Mutating an antibody Fv against a heavy-metal-associated domain

The target is a heavy-metal-associated domain-containing protein from Actinomycetes. All structures and binding effects described here are computed, and none has been measured.

Target sequence: MTTTSVTVQGMTCGHCVASVTEELSEIAGVRAVDVVLETGAVTITSDAPLDPADVESAVTEAGYALA

Starting design: VH: QVQLVQSGAEVKKPGSSVKVSCKASGGTFNKNLYSWVRQAPGQGLEWMGWILPIYGEANYAQKFQGRVIITADESSNTAYMELNSLKSEDTAVYYCAKGMDREKNPNVIPLKQPYDIWGQGTMVTVSS VL: DIVLTQTPLSLPVSLGDQASISCRSSQSLLSSNGQSRLHWYLQKPGQSPKLLIYKASNRASGVPDRFSGSGSGTDFTLKISRVEAEDLGVYFCSQINHGAIATFGAGTKLELK

Co-folded model of the target and the binder:
């Protein structure tokens, strides 16, 4: 199990958090996504280290940006 | 397996309101987004809005903004759709639906997933 | 809003025929992971819609393998290799966007000649 930490800009609402969580969970091997709405901090637990490009693509697909 | 059971058919007069219920059973109510879709006789499907009960958040199609109110009661696992100022063109079957679940991560709410569970539909007839 | 255009609107068939239904999207439905978020429902007479195909080509649970979906981006096709009586009804394509807003095609009625 590997942990990846990123910060997501622009999440201000409940469905925003849910959208980011849904997209990151589509990445192969992701097991959990934990979001702190107040700070935008996102912790991703996965089977193996994630490609940073995949994380960025998922966040962009949700409609947001990495900090 | 989740089931969605809706309230019974209603006959309404123009200018009145209707409130349709959608009771969810067999799952976790707060871990879903519930959508409302209507179908006029012989017509296609029209999205009306959704409720996300865990956050108390709703969103409405622009066409219905100001006439529709979608709510949820967590204690009864029930979502509601209220349509006000009814017109004859509001005669339709009203469905509630939920997105397909994700088995491997039960904390992920299916926002952009297709609707795999639908209520049985509620016929609302608006006539003078 | 994303507009989905289905053709044909009516498809008369004989049992055993192959059937093909098209759905065209006004915007690309291709996501960053390479999947297209286009779904197909079947509504039999007097029933609620039922999910048939999701993400362009995946059959929902219990859907026979005579149903197949294909396409990517903006152009999608649903095929039935051999139409059976239980397949008659109205087929809708659908998409759900970032705001969880659904739109539907106008429907294709599969009916006996």
């Amino acid at each position: 199990m590997t942990t990846t930490s990123v910060t997501v800009q622009g999440m201000t609402c409940g469905h925003c958090v849910a959208s980011v969580t849904e997209e990151l969970s589509e990445i192969a091997g992701v097991r959990a996504v934990d979001v702190v709405l107040e700070t935008g901090a996102v912790t991703i637990t996965s089977d193996a280290p994630l490609d940073p490009a995949d994380v960025e693509s998922a966040v962009t697909e949700a409609g947001y940006a990495l900090a | 397996q989740v089931q969605l059971v809706q309230s019974g058919a209603e006959v309404k007069k123009p200018g009145s309101s209707v409130k349709v219920s959608c009771k969810a059973s067999g799952g976790t109510f707060n871990k879903n987004l519930y959508s409302w879709v209507r179908q006029a006789p012989g017509q296609g499907l029209e999205w009306m809005g959704w409720i996300l009960p865990i956050y108390g958040e709703a969103n409405y199609a622009q066409k219905f903004q100001g006439r529709v109110i979608i709510t949820a009661d967590e204690s009864s696992n029930t979502a509601y759709m209220e349509l006000n100022s009814l017109k004859s063109e509001d005669t339709a079957v009203y469905y509630c639906a939920k997105g397909m679940d994700r088995e491997k991560n039960p904390n992920v709410i299916p926002l952009k997933q297709p609707y795999d569970i639908w209520g049985q539909g509620t016929m609302v007839t608006v006539s003078s | 809003d994303i507009v989905l255009t289905q053709t044909p609107l009516s498809l008369p068939v004989s049992l055993g025929d192959q059937a093909s239904i098209s759905c065209r999207s006004s915007q690309s439905l291709l996501s960053s992971n390479g999947q297209s978020r286009l779904h197909w429902y079947l509504q039999k007479p007097g029933q609620s819609p039922k999910l048939l195909i999701y993400k362009a080509s995946n059959r929902a649970s219990g859907v026979p393998d005579r149903f197949s979906g294909s396409g990517s981006g903006t152009d999608f096709t649903l095929k039935i290799s051999r139409v059976e009586a239980e397949d008659l009804g109205v087929y809708f394509c659908s998409q759900i966007n970032h705001g969880a807003i659904a739109t539907f095609g106008a429907g294709t009625k599969l009916e006996l000649k």

Numbering is sequential along each chain, rather than following an antibody scheme. The starting Fv sits mainly on the target's helices. In CDR-H2, VH W50, L52 and E57 surround target H15, and VH Y55 rests on target G14. CDR-H3 runs along target A18 to E26, with VH L111, K112 and Q113 hydrogen bonding to target E22. VH K112 and VL R37 form salt bridges with target E23, while VH R102 and VL K55 pair with target E26. VL S31 and S32 reach a second helix around target S57 and E61.

Each design is compared with the reference, meaning the best design so far.

1. VH K104→R with VL S31→W comes out about level with the starting design in the prediction. Neither side chain at VH 104 holds a steady contact. The tryptophan lies against target E23 as well as E61, which the serine already touched, but the extra contact brings no clear benefit. Neither mutation is kept.

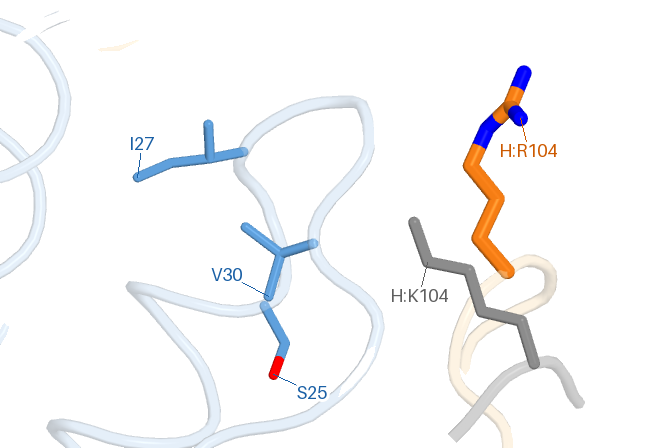
VH K104→R near target S25, I27 and V30, with the old side chain in gray, the new one in orange and target residues in blue. Throughout, dashed lines are the polar contacts of just the one model drawn; only those that persist from model to model count as bonds in the text.

2. VH L111→M with VL S32→Y comes out ahead in the prediction. Methionine packs against target H15 and A18, where leucine covered A18 and S19, and the backbone hydrogen bond to target E22 survives. Tyrosine gives up the serine's hydrogen bonds and lies across target S57, A58 and E61. A flexible nonpolar chain and a broad ring may each fit these helix surfaces better, though their contributions cannot be separated. Both enter the reference.

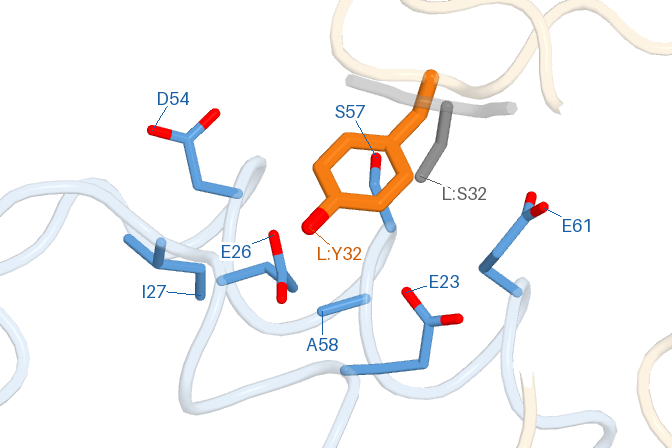
VL S32→Y with target E23, E26, I27, D54, S57, A58 and E61.

3. VH N105→Q with VL H98→Y leaves the prediction about unchanged. Asparagine hydrogen bonds to the backbone of target S25, while the longer glutamine packs on and bonds to S25 and also reaches the backbone of target V30. VL H98 only grazes the target, whereas tyrosine rests on target G63. Despite the added contacts, the reference stays as it is.

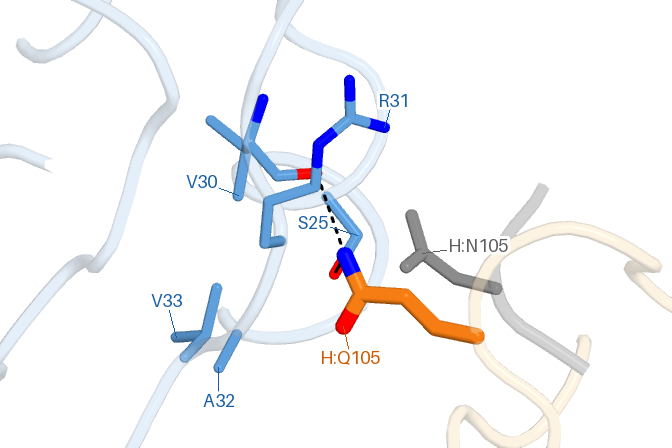
VH N105→Q beside target S25, V30, R31, A32 and V33.

4. VH K112→R comes out ahead in the prediction and is carried forward. Both residues form salt bridges with target E23 and E61 and a backbone hydrogen bond to target E22, so the contacts alone do not explain the gain. Arginine's broad, flat charged group may span the neighboring carboxylates with better geometry.

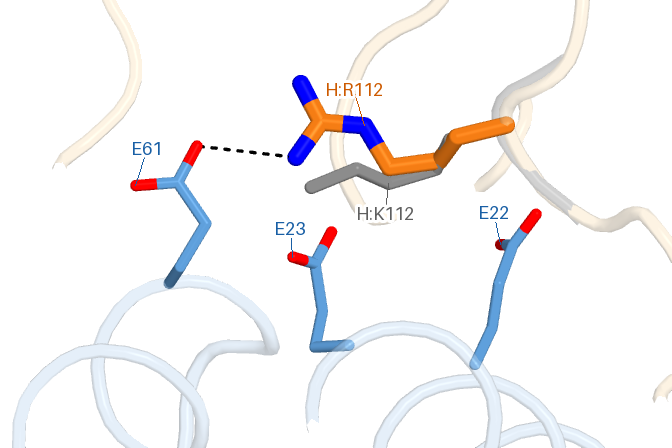
VH K112→R among target E22, E23 and E61.

5. With VH Q113→K and VL Y32→E, the prediction is roughly level. Lysine trades glutamine's hydrogen bonds to target E22 and E26 for a salt bridge with E26. The new glutamate still packs on the second helix but brings a like charge close to target E61. Meanwhile, VL K55 loses its bridge to target E26 and VH R112 its bridge to target E23. Gains and losses may cancel, and neither mutation is retained.

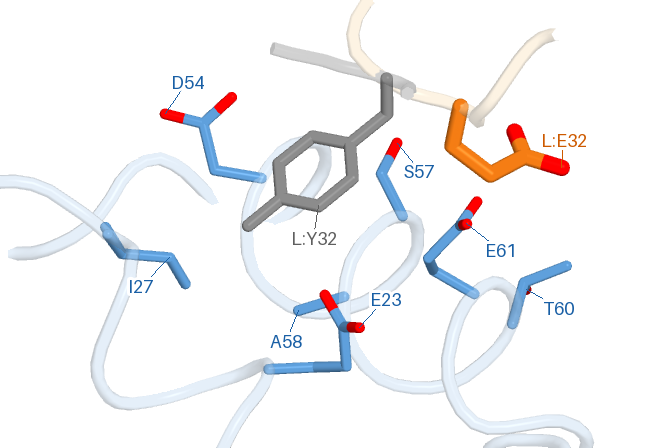
VL Y32→E with target E23, I27, D54, S57, A58, T60 and E61.

6. VH N105→H comes out ahead in the prediction and joins the reference. By now the asparagine only brushes the target, whereas histidine packs against target S25 and hydrogen bonds to its backbone. VH R102 also gains a hydrogen bond to target S25, and VH R112 one to the backbone of target E61. Glutamine reached S25 too, without a gain in design 3, so the ring's particular shape may be what matters.

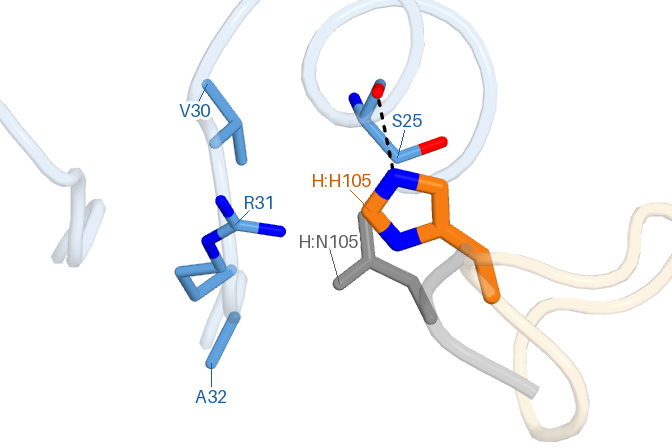
VH N105→H beside target S25, V30, R31 and A32.

7. VH P110→E comes out far behind in the prediction. Proline hardly contacts target E22, but glutamate puts a negative charge next to it, and VH M111 loses its packing on target H15. Charge repulsion is a likely cause, and removing proline may also loosen the loop that presents VH 111 to 113. Proline stays.

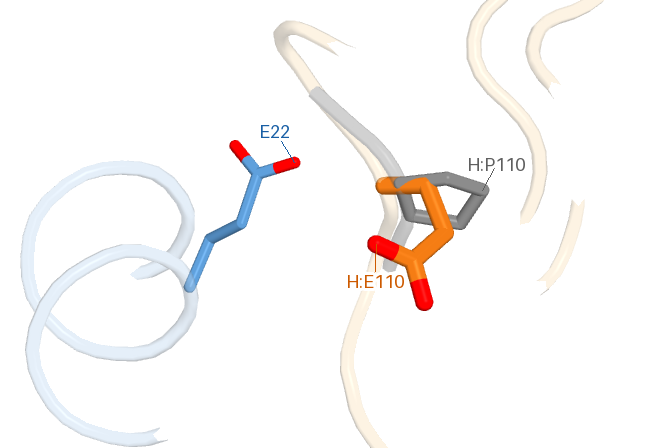
VH P110→E next to target E22.

8. The pair VH M111→K and VL R37→K comes out behind in the prediction and is dropped. At VL 37, lysine preserves the salt bridges with target E23 and E61. At VH 111, it replaces methionine's packing on target H15 and A18 with hydrogen bonds to H15 and S19 and packing on S19. VH E57 also loses its bond to the target H15 side chain. A charge may be a poor substitute for nonpolar contact here, although the VL mutation could contribute.

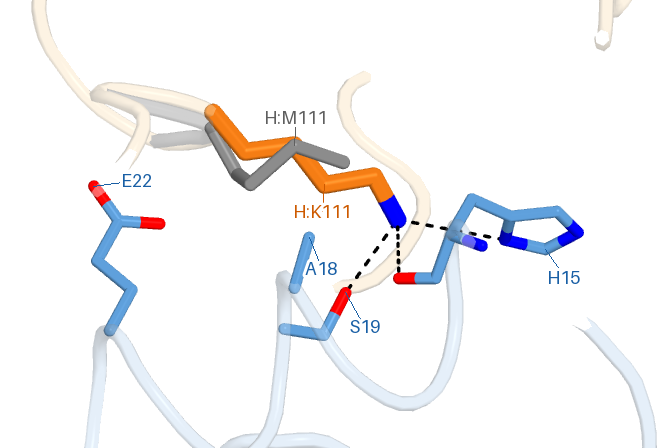
VH M111→K with target H15, A18, S19 and E22.

9. VH R102→N with VL G99→E comes out ahead in the prediction. The arginine's salt bridge with target E26 and hydrogen bond to target S25 disappear, and asparagine only skims E26. VL 99 has no steady target contact before or after. Elsewhere, VH H105 gains a bond to the backbone of target V30, and VH E57 shifts its packing from target H15 to G14, bonding to that backbone. The mutated residues' own contacts do not explain the result, which may reflect the loops settling differently. Both mutations are carried forward.

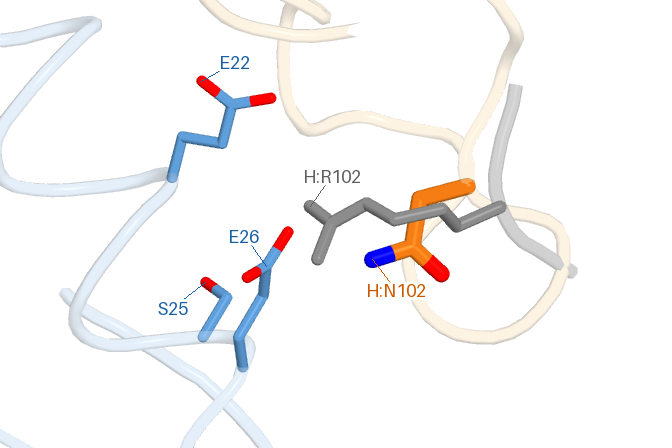
VH R102→N near target E22, S25 and E26.

10. VH Y55→F comes out about even in the prediction. Either ring packs on target G14, which suggests the hydroxyl adds little. The reference keeps tyrosine.

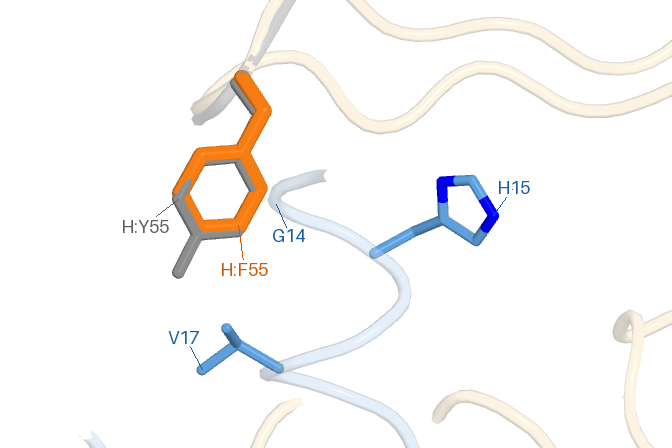
VH Y55→F with target G14, H15 and V17.

11. Combining VH Y55→F with VH N107→D also makes little difference to the prediction. Phenylalanine again covers target G14, and neither asparagine nor aspartate at VH 107 engages the target steadily. The pair is not adopted.

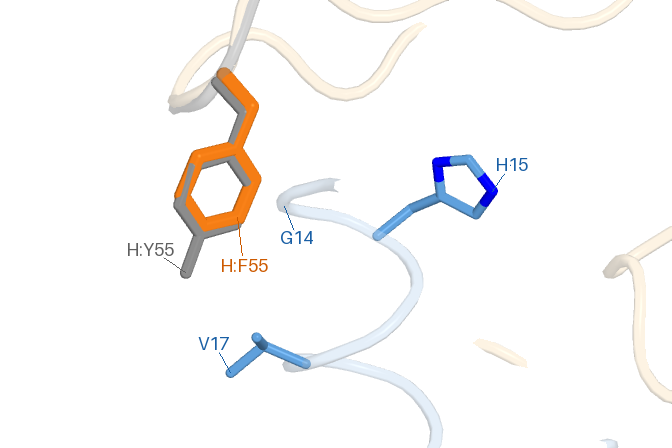
VH Y55→F, from the paired design, with target G14, H15 and V17.

12. For VH D116→G, the prediction stays about level. Neither residue has a lasting target contact, and although VH V108 picks up packing on target T21, the reference is unchanged.

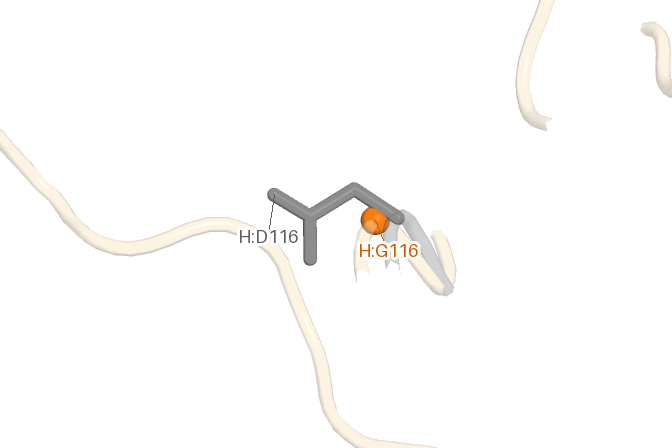
VH D116→G, with no target residue close enough to draw.

13. VH L52→D comes out behind in the prediction. Leucine packs against target H15, while the shorter, charged aspartate scarcely reaches it. Losing that nonpolar support for the histidine ring is the likely cost, so leucine stays.

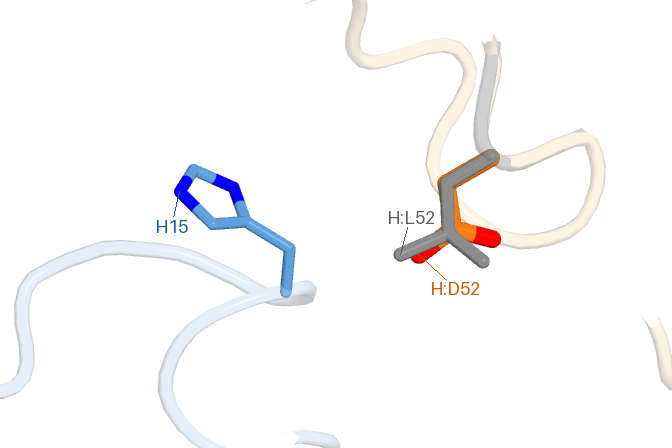
VH L52→D beside target H15.

14. VH L52→R with VL R37→S comes out far behind in the prediction and is discarded. The complex cannot be placed reliably, so the new contacts are unknown. The mutations remove a leucine that packed on target H15 and an arginine that bridged target E23 and E61. Either loss could matter, as could the new charge at VH 52.

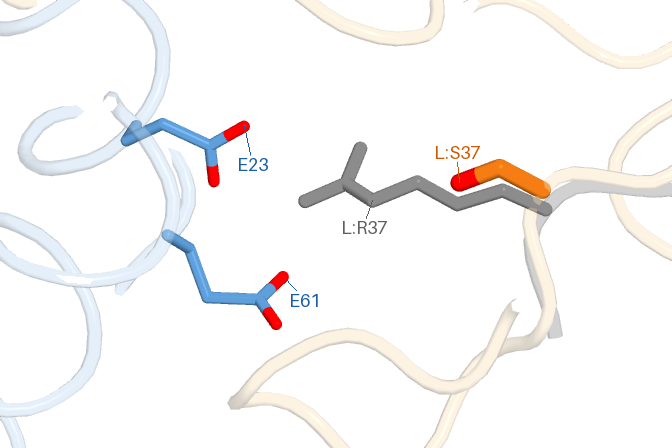
VL R37→S with target E23 and E61, the variant laid onto the earlier design's pose.

15. VH N107→D alone comes out about level in the prediction. As in design 11, the position makes no steady target contact, which probably explains why it tolerates the charge. The mutation is not kept.

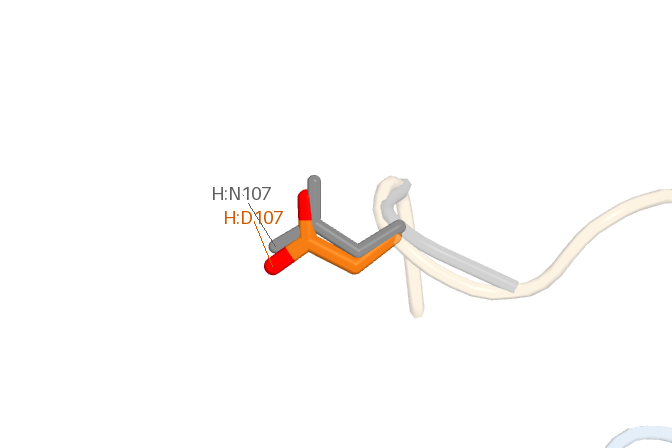
VH N107→D, with no target residue near enough to show.

The best overall is design 9, which carries VH R102→N, N105→H, L111→M and K112→R, plus VL S32→Y and G99→E. It comes out far ahead of the start in the prediction, with a confidently modelled interface.

Final design: VH: QVQLVQSGAEVKKPGSSVKVSCKASGGTFNKNLYSWVRQAPGQGLEWMGWILPIYGEANYAQKFQGRVIITADESSNTAYMELNSLKSEDTAVYYCAKGMDNEKHPNVIPMRQPYDIWGQGTMVTVSS VL: DIVLTQTPLSLPVSLGDQASISCRSSQSLLSYNGQSRLHWYLQKPGQSPKLLIYKASNRASGVPDRFSGSGSGTDFTLKISRVEAEDLGVYFCSQINHEAIATFGAGTKLELK

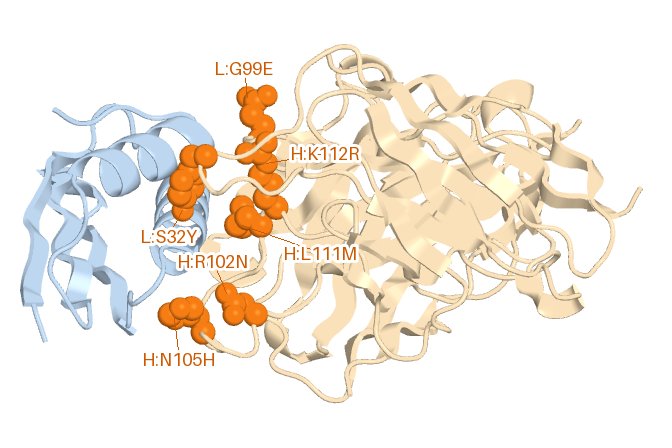
The whole final complex, with the target in pale blue, the binder in pale orange and side chains that differ from the start as orange spheres.

For this target, the predictions favor nonpolar packing around target G14, H15 and A18, supplied by VH W50, L52, M111 and an aromatic ring at VH 55, with VH E57 adding hydrogen bonds. They favor positive partners for the acidic patch: arginine at VH 112 and VL 37 near target E23 and E61, and VL K55 at target E26. Target E22 is held by the backbone of VH 111 and 112 and by VH Q113. At the edges, the best design uses VH H105 against target S25 and V30, and VL Y32 across target S57, A58 and E61.

The predictions argue against an acid replacing VH P110 beside target E22, and against charged replacements at VH 52 or, less certainly, VH 111. Extra contacts alone do not ensure better predicted binding, and a salt bridge can be dispensable, as the one from VH R102 appears to be when VL G99→E accompanies its removal.